# Minibinder edits against a Sel1 repeat family protein

The target was a Sel1 repeat family protein from Ectothiorhodospiraceae.

Target sequence: MAQAAYAIGRRYEMGDGVAMQMETAARFYRQAALRGLPEAQHALGFLHATGQGVPRSNELAVSWLQQAAENGHAEAQHNLGVMYAEGRGVEVDYQTAVKWFYQAAINGCGPAREWLESRSDEAITVG

Starting binder sequence: SVQEYKRRFKIIQRLMRQGGSDFFAIAIKNLKKNIKALKIMAKYSPEAKKLLKKTKKLLKIAKKSHKEAVAREAAQ

Predicted starting complex, target first:
Amino acid sequence: MAQAAYAIGRRYEMGDGVAMQMETAARFYRQAALRGLPEAQHALGFLHATGQGVPRSNELAVSWLQQAAENGHAEAQHNLGVMYAEGRGVEVDYQTAVKWFYQAAINGCGPAREWLESRSDEAITVG
Amino acid sequence: SVQEYKRRFKIIQRLMRQGGSDFFAIAIKNLKKNIKALKIMAKYSPEAKKLLKKTKKLLKIAKKSHKEAVAREAAQ
């Protein structure tokens, strides 16, 4: 089951009751992510972005973050926005980044809400 | 909680001030989701009932603004 695979992946990532093994964590995250679990899609995207347990790939990170973001994962929405704002694994697209930052803020992402509160009420241009 | 949906309402209002059809589409999607949740909460909370009323009004504005933005962009 997706939630069980995700939980096992977390144990290997954190070394909880087992030795820390990031490659093993990534494999369990992938099992859960393929079943559509947003938390696992986000976790796997993060591992690809940082090269932990898998080769670093911003393109794969964007692909997994896109799925998590479409499934309503607030932190993934924010992270995907950053990928578009900085051109990591995608061409820079400031309008798309702002759309994802707003969606993340609506869904309760703290960093996205702080980003909004630090800016004026005028139209926001990221760049 | 009702306070969380008040926060979401303010963020959606700000999103709508961006203008453009894409932002209004995002606003409409989220206002519809909020209305669904607020209808349940309004059975037990006068504050949720008040916010539901405001949210329904904002949705009508968002839909009208979306149509106007689409038309304006098609003319460009």

Every structure and every judgment of binding here came from computation, not from laboratory measurement.

## Glu4Gln and Ile12Val

The Glu4Gln, Ile12Val mutant was a far poorer predicted binder than the starting design. In the binder's first helix, Glu4 had formed a salt bridge with target Arg113, and Ile12 had rested against target Ile106. The edits removed a charge and shortened a hydrophobic side chain, and the mutant could not be placed reliably on the target. Either change may have contributed, and neither was kept.

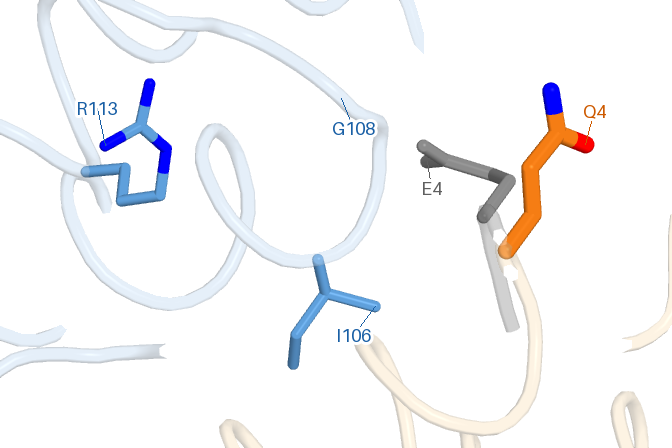
Glu4Gln beside target Ile106 and Arg113, with the old side chain in gray, the new one in orange and target residues in blue. These views use one predicted model apiece and draw its polar contacts as dashes; the text counts only contacts that most of the models share.

## Arg14Trp and Leu15Met

With Arg14Trp and Leu15Met, the binder was expected to be weaker, so both were dropped. Further along the first helix, Arg14 had lain against target Tyr102 and Leu116, hydrogen-bonded to the target backbone and paired with target Asp121. Tryptophan gave these up to lean on target Ser120 and Ile124. Met15 preserved leucine's contact with Tyr102 and also reached target Ile106, but the added packing apparently did not make up for what was lost.

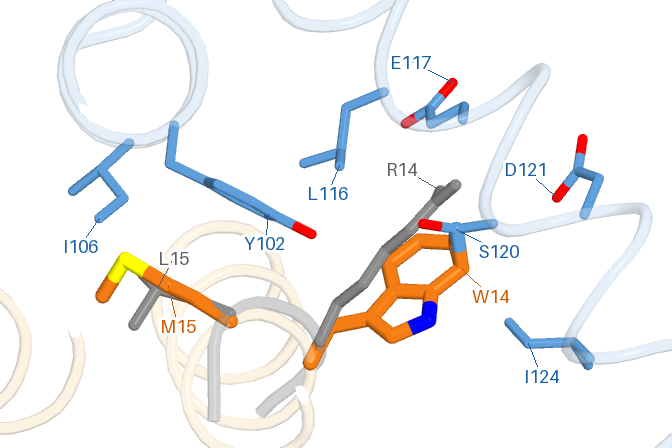
Arg14Trp and Leu15Met among target Tyr102, Ile106, Leu116, Ser120, Asp121 and Ile124.

## Arg14Gln and Arg17Lys

Combining Arg14Gln with Arg17Lys left predicted binding about the same, and the starting design remained the best so far. Gln14 touched only target Tyr102, while Lys17 lost arginine's salt bridge to target Asp121. The bridge from binder Glu4 to target Arg113 disappeared too. That so much could go at no evident cost suggested that these charge pairs were not essential.

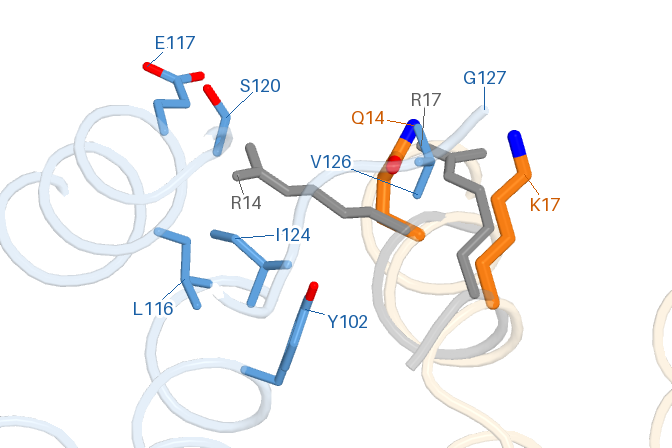
Arg14Gln and Arg17Lys near target Tyr102, Leu116, Ser120 and Ile124.

## Arg17Lys and Arg72Glu

Arg17Lys together with Arg72Glu gave a better predicted binder, which became the best design so far. Lys17 again lacked the bridge to target Asp121, and position 72, in the binder's third helix, had no lasting contact with the target before or after. The contacts did not explain the gain. Glutamate reduced the binder's considerable positive charge, which may have helped, but its effect was not isolated.

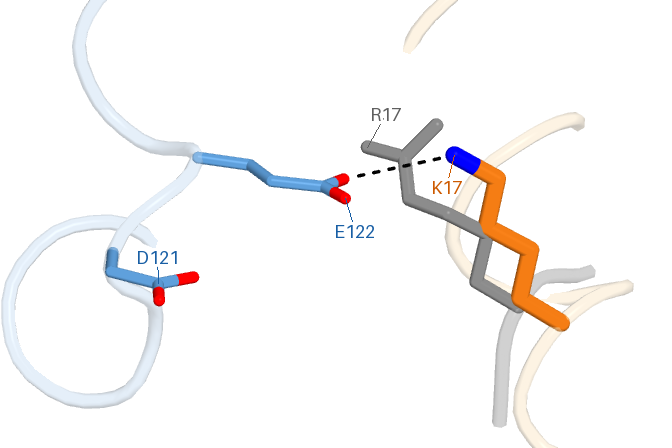
Arg17Lys beside target Asp121 and Glu122.

## Leu15Asn and Ile26Phe

The mutant carrying Leu15Asn and Ile26Phe was expected to be a much weaker binder and was discarded. Binder Leu15 had sat against target Tyr102, and Ile26, in the binder's second helix, against target Lys99. No dependable binding position emerged for the mutant. Asparagine offers an aromatic ring little hydrophobic surface, and phenylalanine may have been too bulky, so both edits were plausible causes.

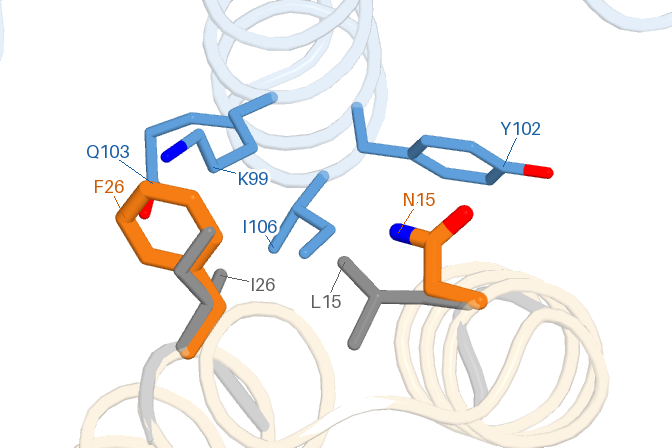
Ile26Phe and Leu15Asn laid onto the earlier design's pose, with target Lys99, Tyr102, Gln103 and Ile106.

## Glu4Gln and Ile26Leu

Pairing Glu4Gln with Ile26Leu produced a poorer predicted binder, and neither edit was retained. Leu26 still met target Lys99, but neutral Gln4 lost the salt bridge to target Arg113, and binder Arg7 and Ile11 also lost touch with that arginine. Glu4 may have helped hold this end of the helix in place. However, its bridge had vanished harmlessly in the Arg14Gln, Arg17Lys mutant, so leucine's different shape could also have mattered.

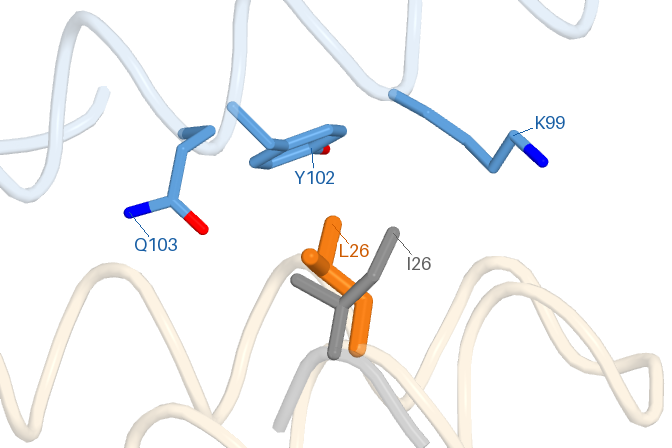
Ile26Leu next to target Lys99, Tyr102 and Gln103.

## Ile11Lys and Asn30Ser

Ile11Lys and Asn30Ser made the binder far weaker in prediction, and both were rejected. Binder Ile11 had nestled among target Ala105, Ile106, Arg113 and Leu116, while binder Asn30 had hydrogen-bonded to target Gln103 and touched Ile106. The mutant had no trustworthy bound arrangement. Lysine probably suited this largely hydrophobic patch badly, particularly with an arginine beside it, and serine may have been too short to reach Gln103.

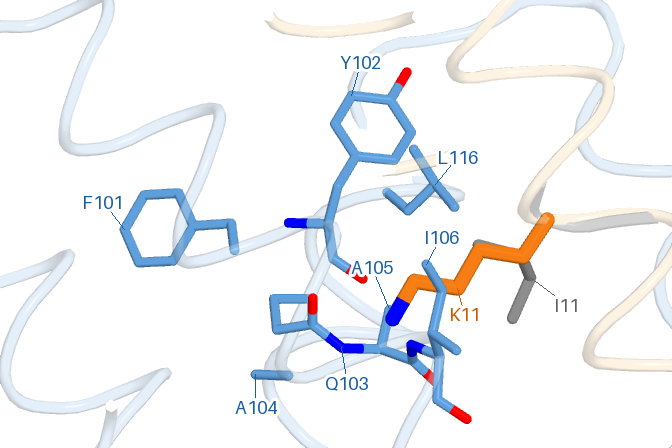
Ile11Lys laid onto the earlier design's pose, with target Tyr102, Ala105, Ile106 and Leu116.

## Lys17Ala and Phe23Tyr

A weaker binder was expected from Lys17Ala with Phe23Tyr, so the best design so far stood. Ala17 only grazed target Ile124, where lysine had made no persistent contact. In the binder's second helix, Phe23 had covered target Val98 and Lys99, but tyrosine held only Lys99. The added hydroxyl may have drawn the ring away from the valine, although the alanine could have shared the blame.

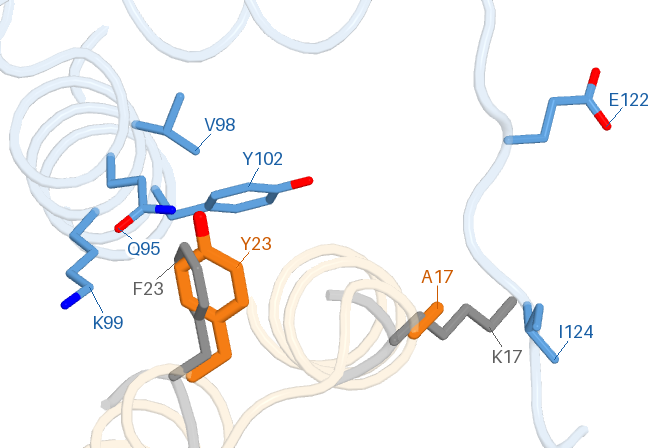
Phe23Tyr and Lys17Ala with target Val98, Lys99, Tyr102 and Ile124.

## Ile12Leu and Lys33Phe

The Ile12Leu, Lys33Phe mutant was a poorer predicted binder and was set aside. Leu12 lay against target Ile106 as isoleucine had, and position 33 in the binder's second helix stayed clear of the target. Binder Arg8 was no longer close to target Arg113, which should, if anything, have eased repulsion. The contacts left the decline unexplained.

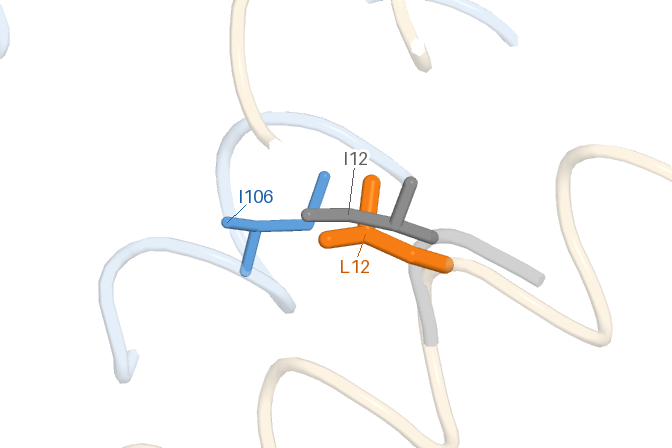
Ile12Leu beside target Ile106.

## Ile11Val and Leu15Lys

With Ile11Val and Leu15Lys, the design was expected to be a far weaker binder, and neither edit went forward. Its position on the target became uncertain. Valine offered less side chain to the patch around target Ala105, Ile106 and Leu116, and lysine put a charge where leucine had met target Tyr102. Disturbing these neighboring turns of the first helix together probably undermined the hydrophobic center of the interface.

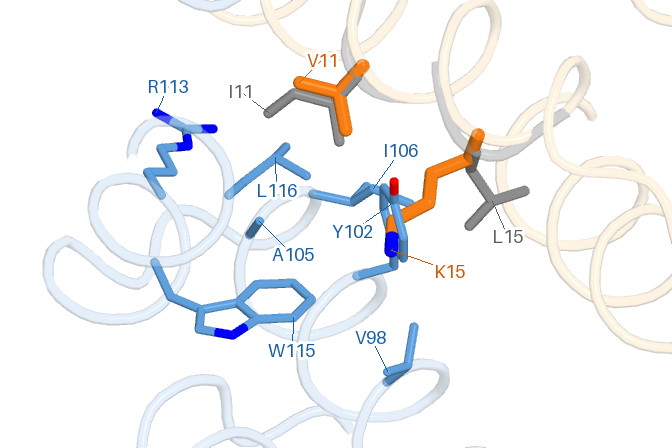
Ile11Val and Leu15Lys laid onto the earlier design's pose, with target Tyr102, Ala105, Ile106, Arg113 and Leu116.

## Asn30His and Met41Leu

Asn30His and Met41Leu yielded a better predicted binder, and this mutant took over as the best design so far. Histidine preserved asparagine's hydrogen bond to target Gln103 and its contact with target Ile106, while binder Ile26 gained a contact with Gln103. The polar ring may have fitted more snugly here. Position 41, in the binder's second helix, stayed off the interface, but leucine could have helped through the binder's own fold.

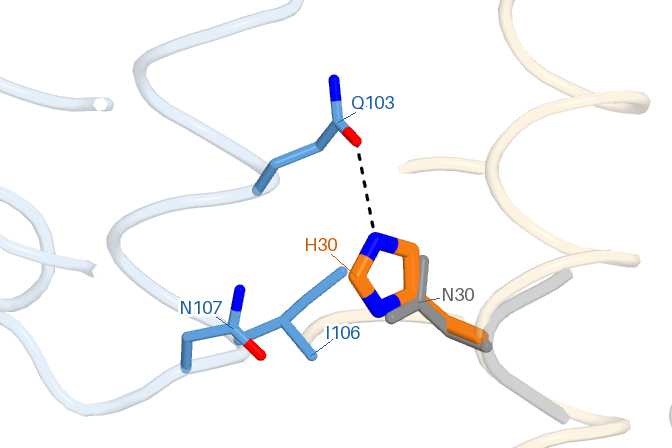
Asn30His with target Gln103, Ile106 and Asn107.

## Arg14Thr and Ile26Phe

The combination of Arg14Thr and Ile26Phe was a much poorer predicted binder and was not kept. In the best design so far, binder Arg14 reached target Leu116 and Ser120, and binder Ile26 lay along target Lys99 and Gln103. The mutant could not be positioned with any certainty. Threonine is short and a poor helix former, but Phe26 had now appeared in two such mutants, making it a suspect as well.

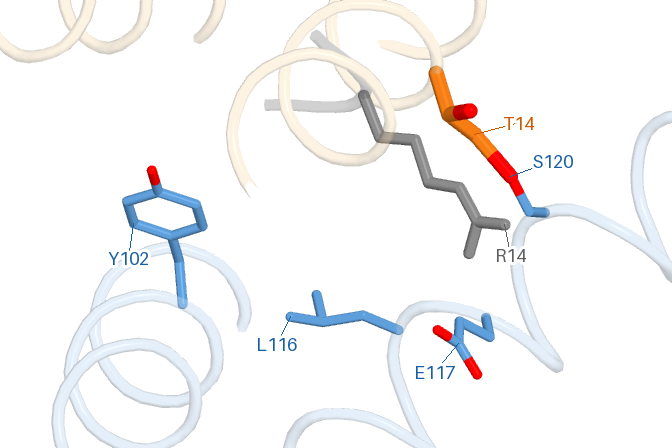
Arg14Thr near target Tyr102, Leu116, Glu117 and Ser120.

## Arg8Lys and Arg14His

Arg8Lys with Arg14His was neither a better nor a poorer predicted binder, and the edits were not adopted. Lys8, in the first helix, still touched target Ile106 but lost arginine's hydrogen bond to its backbone. His14 hydrogen-bonded to target Tyr102 and Ser120 and rested against target Leu116 and Ile124. Binder Gln3 and Arg7 also picked up target Val126. Gains and losses may have canceled, or the extra contacts near the target's C-terminus may have been worth little.

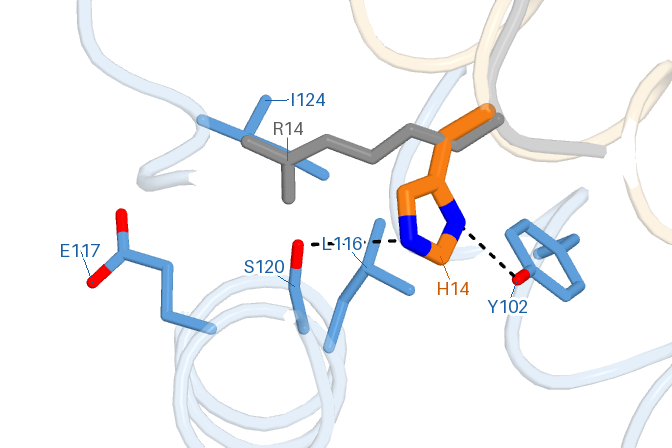
Arg14His among target Tyr102, Leu116, Ser120 and Ile124.

## Ile11Leu and Ile26Phe

The Ile11Leu, Ile26Phe mutant was expected to be a far weaker binder and was discarded. The binder shifted on the target. Leu11 kept target Leu116 but traded Ala105, Ile106 and Arg113 for Tyr102, and Phe26 exchanged target Gln103 for Tyr102. Binder Ile12 left Ile106, and binder Gln18 lost its hydrogen bond to Tyr102. A new bridge from binder Lys17 to target Asp121 did not compensate. Side-chain shape seemed to matter at one or both positions, since hydrophobic character had been preserved.

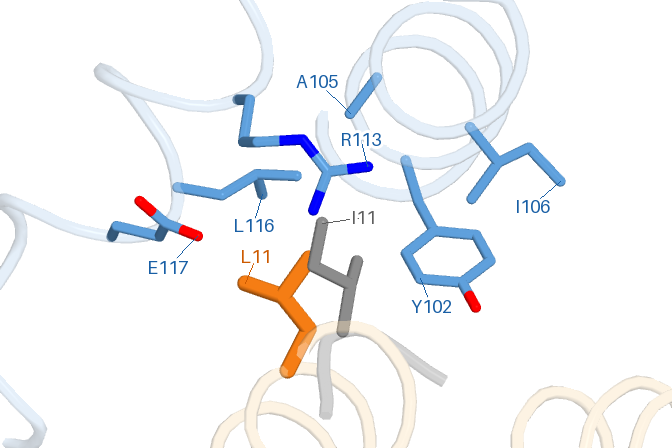
Ile11Leu with target Tyr102, Ala105, Ile106, Arg113 and Leu116.

## Gln13Lys and Thr55Phe

Gln13Lys plus Thr55Phe was expected to be a stronger binder, and both edits entered the best design so far. Neither position 13 in the first helix nor position 55 in the third engaged the target consistently, before or after. Binder Arg14 did regain its contact with target Tyr102. The benefit may have been indirect, perhaps through packing among the binder's helices, and could not be assigned to either edit.

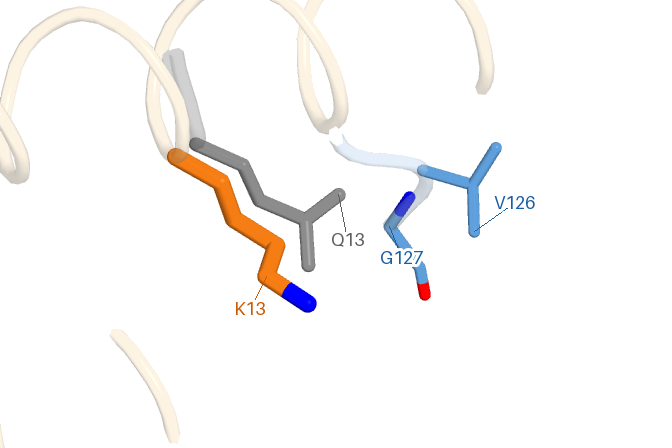
Gln13Lys with target Val126 and Gly127.

## Arg7Ile and Phe23His

Predicted binding was essentially unchanged by Arg7Ile and Phe23His, so they were not carried forward. Binder Arg7 had sat against the like-charged target Arg113, whereas isoleucine met target Ile124 and Thr125. His23 lost target Val98 and only brushed Lys99. Relief of repulsion and new packing at position 7 may have offset a looser fit at position 23.

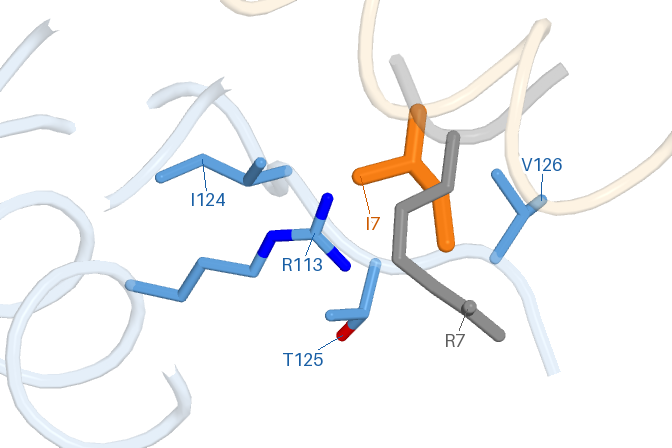
Arg7Ile near target Arg113, Ile124, Thr125 and Val126.

## Lys13Gln and His30Tyr

Lys13Gln with His30Tyr gave a poorer predicted binder, and both were dropped. Tyr30 retained histidine's contacts with target Gln103 and Ile106 and added a hydrogen bond to target Asn107, while Gln13 remained off the interface. These contacts did not account for the loss. Tyrosine may have been too large, or restoring Gln13 may have undone part of the earlier gain.

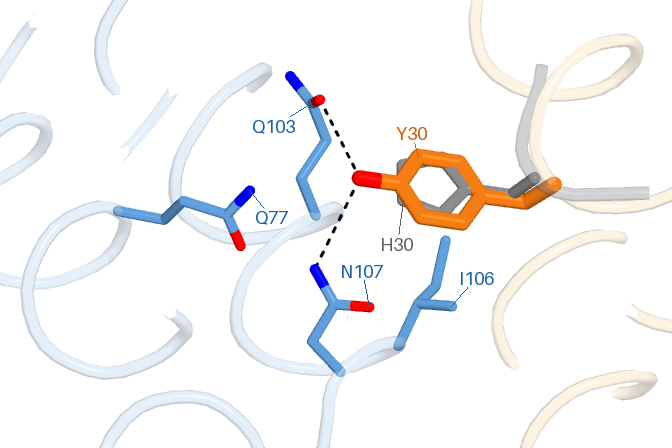
His30Tyr with target Gln103, Ile106 and Asn107.

## The final design

The best design overall carried Gln13Lys, Arg17Lys, Asn30His, Met41Leu, Thr55Phe and Arg72Glu. It was a far better predicted binder than the start, with a confidently modelled interface, although His30 was its only edited residue in regular contact with the target.

Final binder sequence: SVQEYKRRFKIIKRLMKQGGSDFFAIAIKHLKKNIKALKILAKYSPEAKKLLKKFKKLLKIAKKSHKEAVAEEAAQ

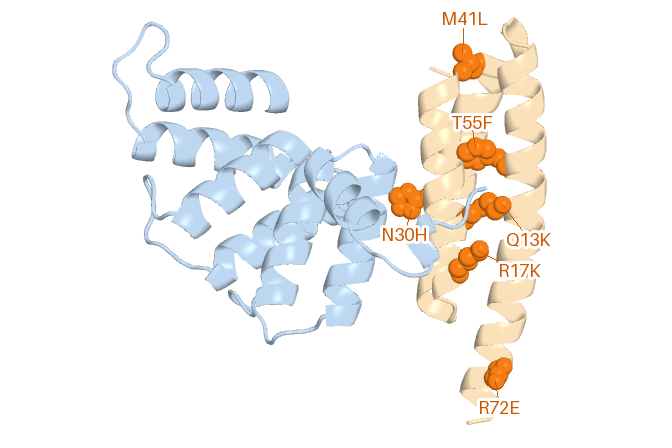
The whole final complex, with the target in pale blue, the binder in pale orange and side chains that differ from the start as orange spheres.

## What the predictions favored for this target

The predictions favored two binder helices gripping the target helix that runs from Val98 to Ile106. The first supplied hydrophobic side chains: Ile11 against target Ala105, Ile106, Arg113 and Leu116, Ile12 against target Ile106, and Leu15 against target Tyr102. The second set Phe23 against target Val98 and Lys99, and Ile26 against target Lys99 and Gln103.

Polar residues surrounded this center. Binder His30 hydrogen-bonded to target Gln103, and binder Gln18 to target Tyr102. Binder Glu4 paired with target Arg113, and binder Asp22 with target Lys99, though Gln18 and Asp22 were never edited. Position 14 accepted arginine, glutamine or histidine, and salt bridges to target Asp121 appeared dispensable.

Because edits always came in pairs, the cautions rested on recurring patterns. Every mutant that replaced Ile11 or introduced Phe26 was a far poorer predicted binder, and every one that changed Glu4, Ile12 or Leu15 also lost ground. Extra contacts with the target's C-terminal residues brought no net gain. The predictions favored keeping charge and added bulk out of the hydrophobic center, preserving its branched side chains, and exploring the polar rim and positions away from the interface.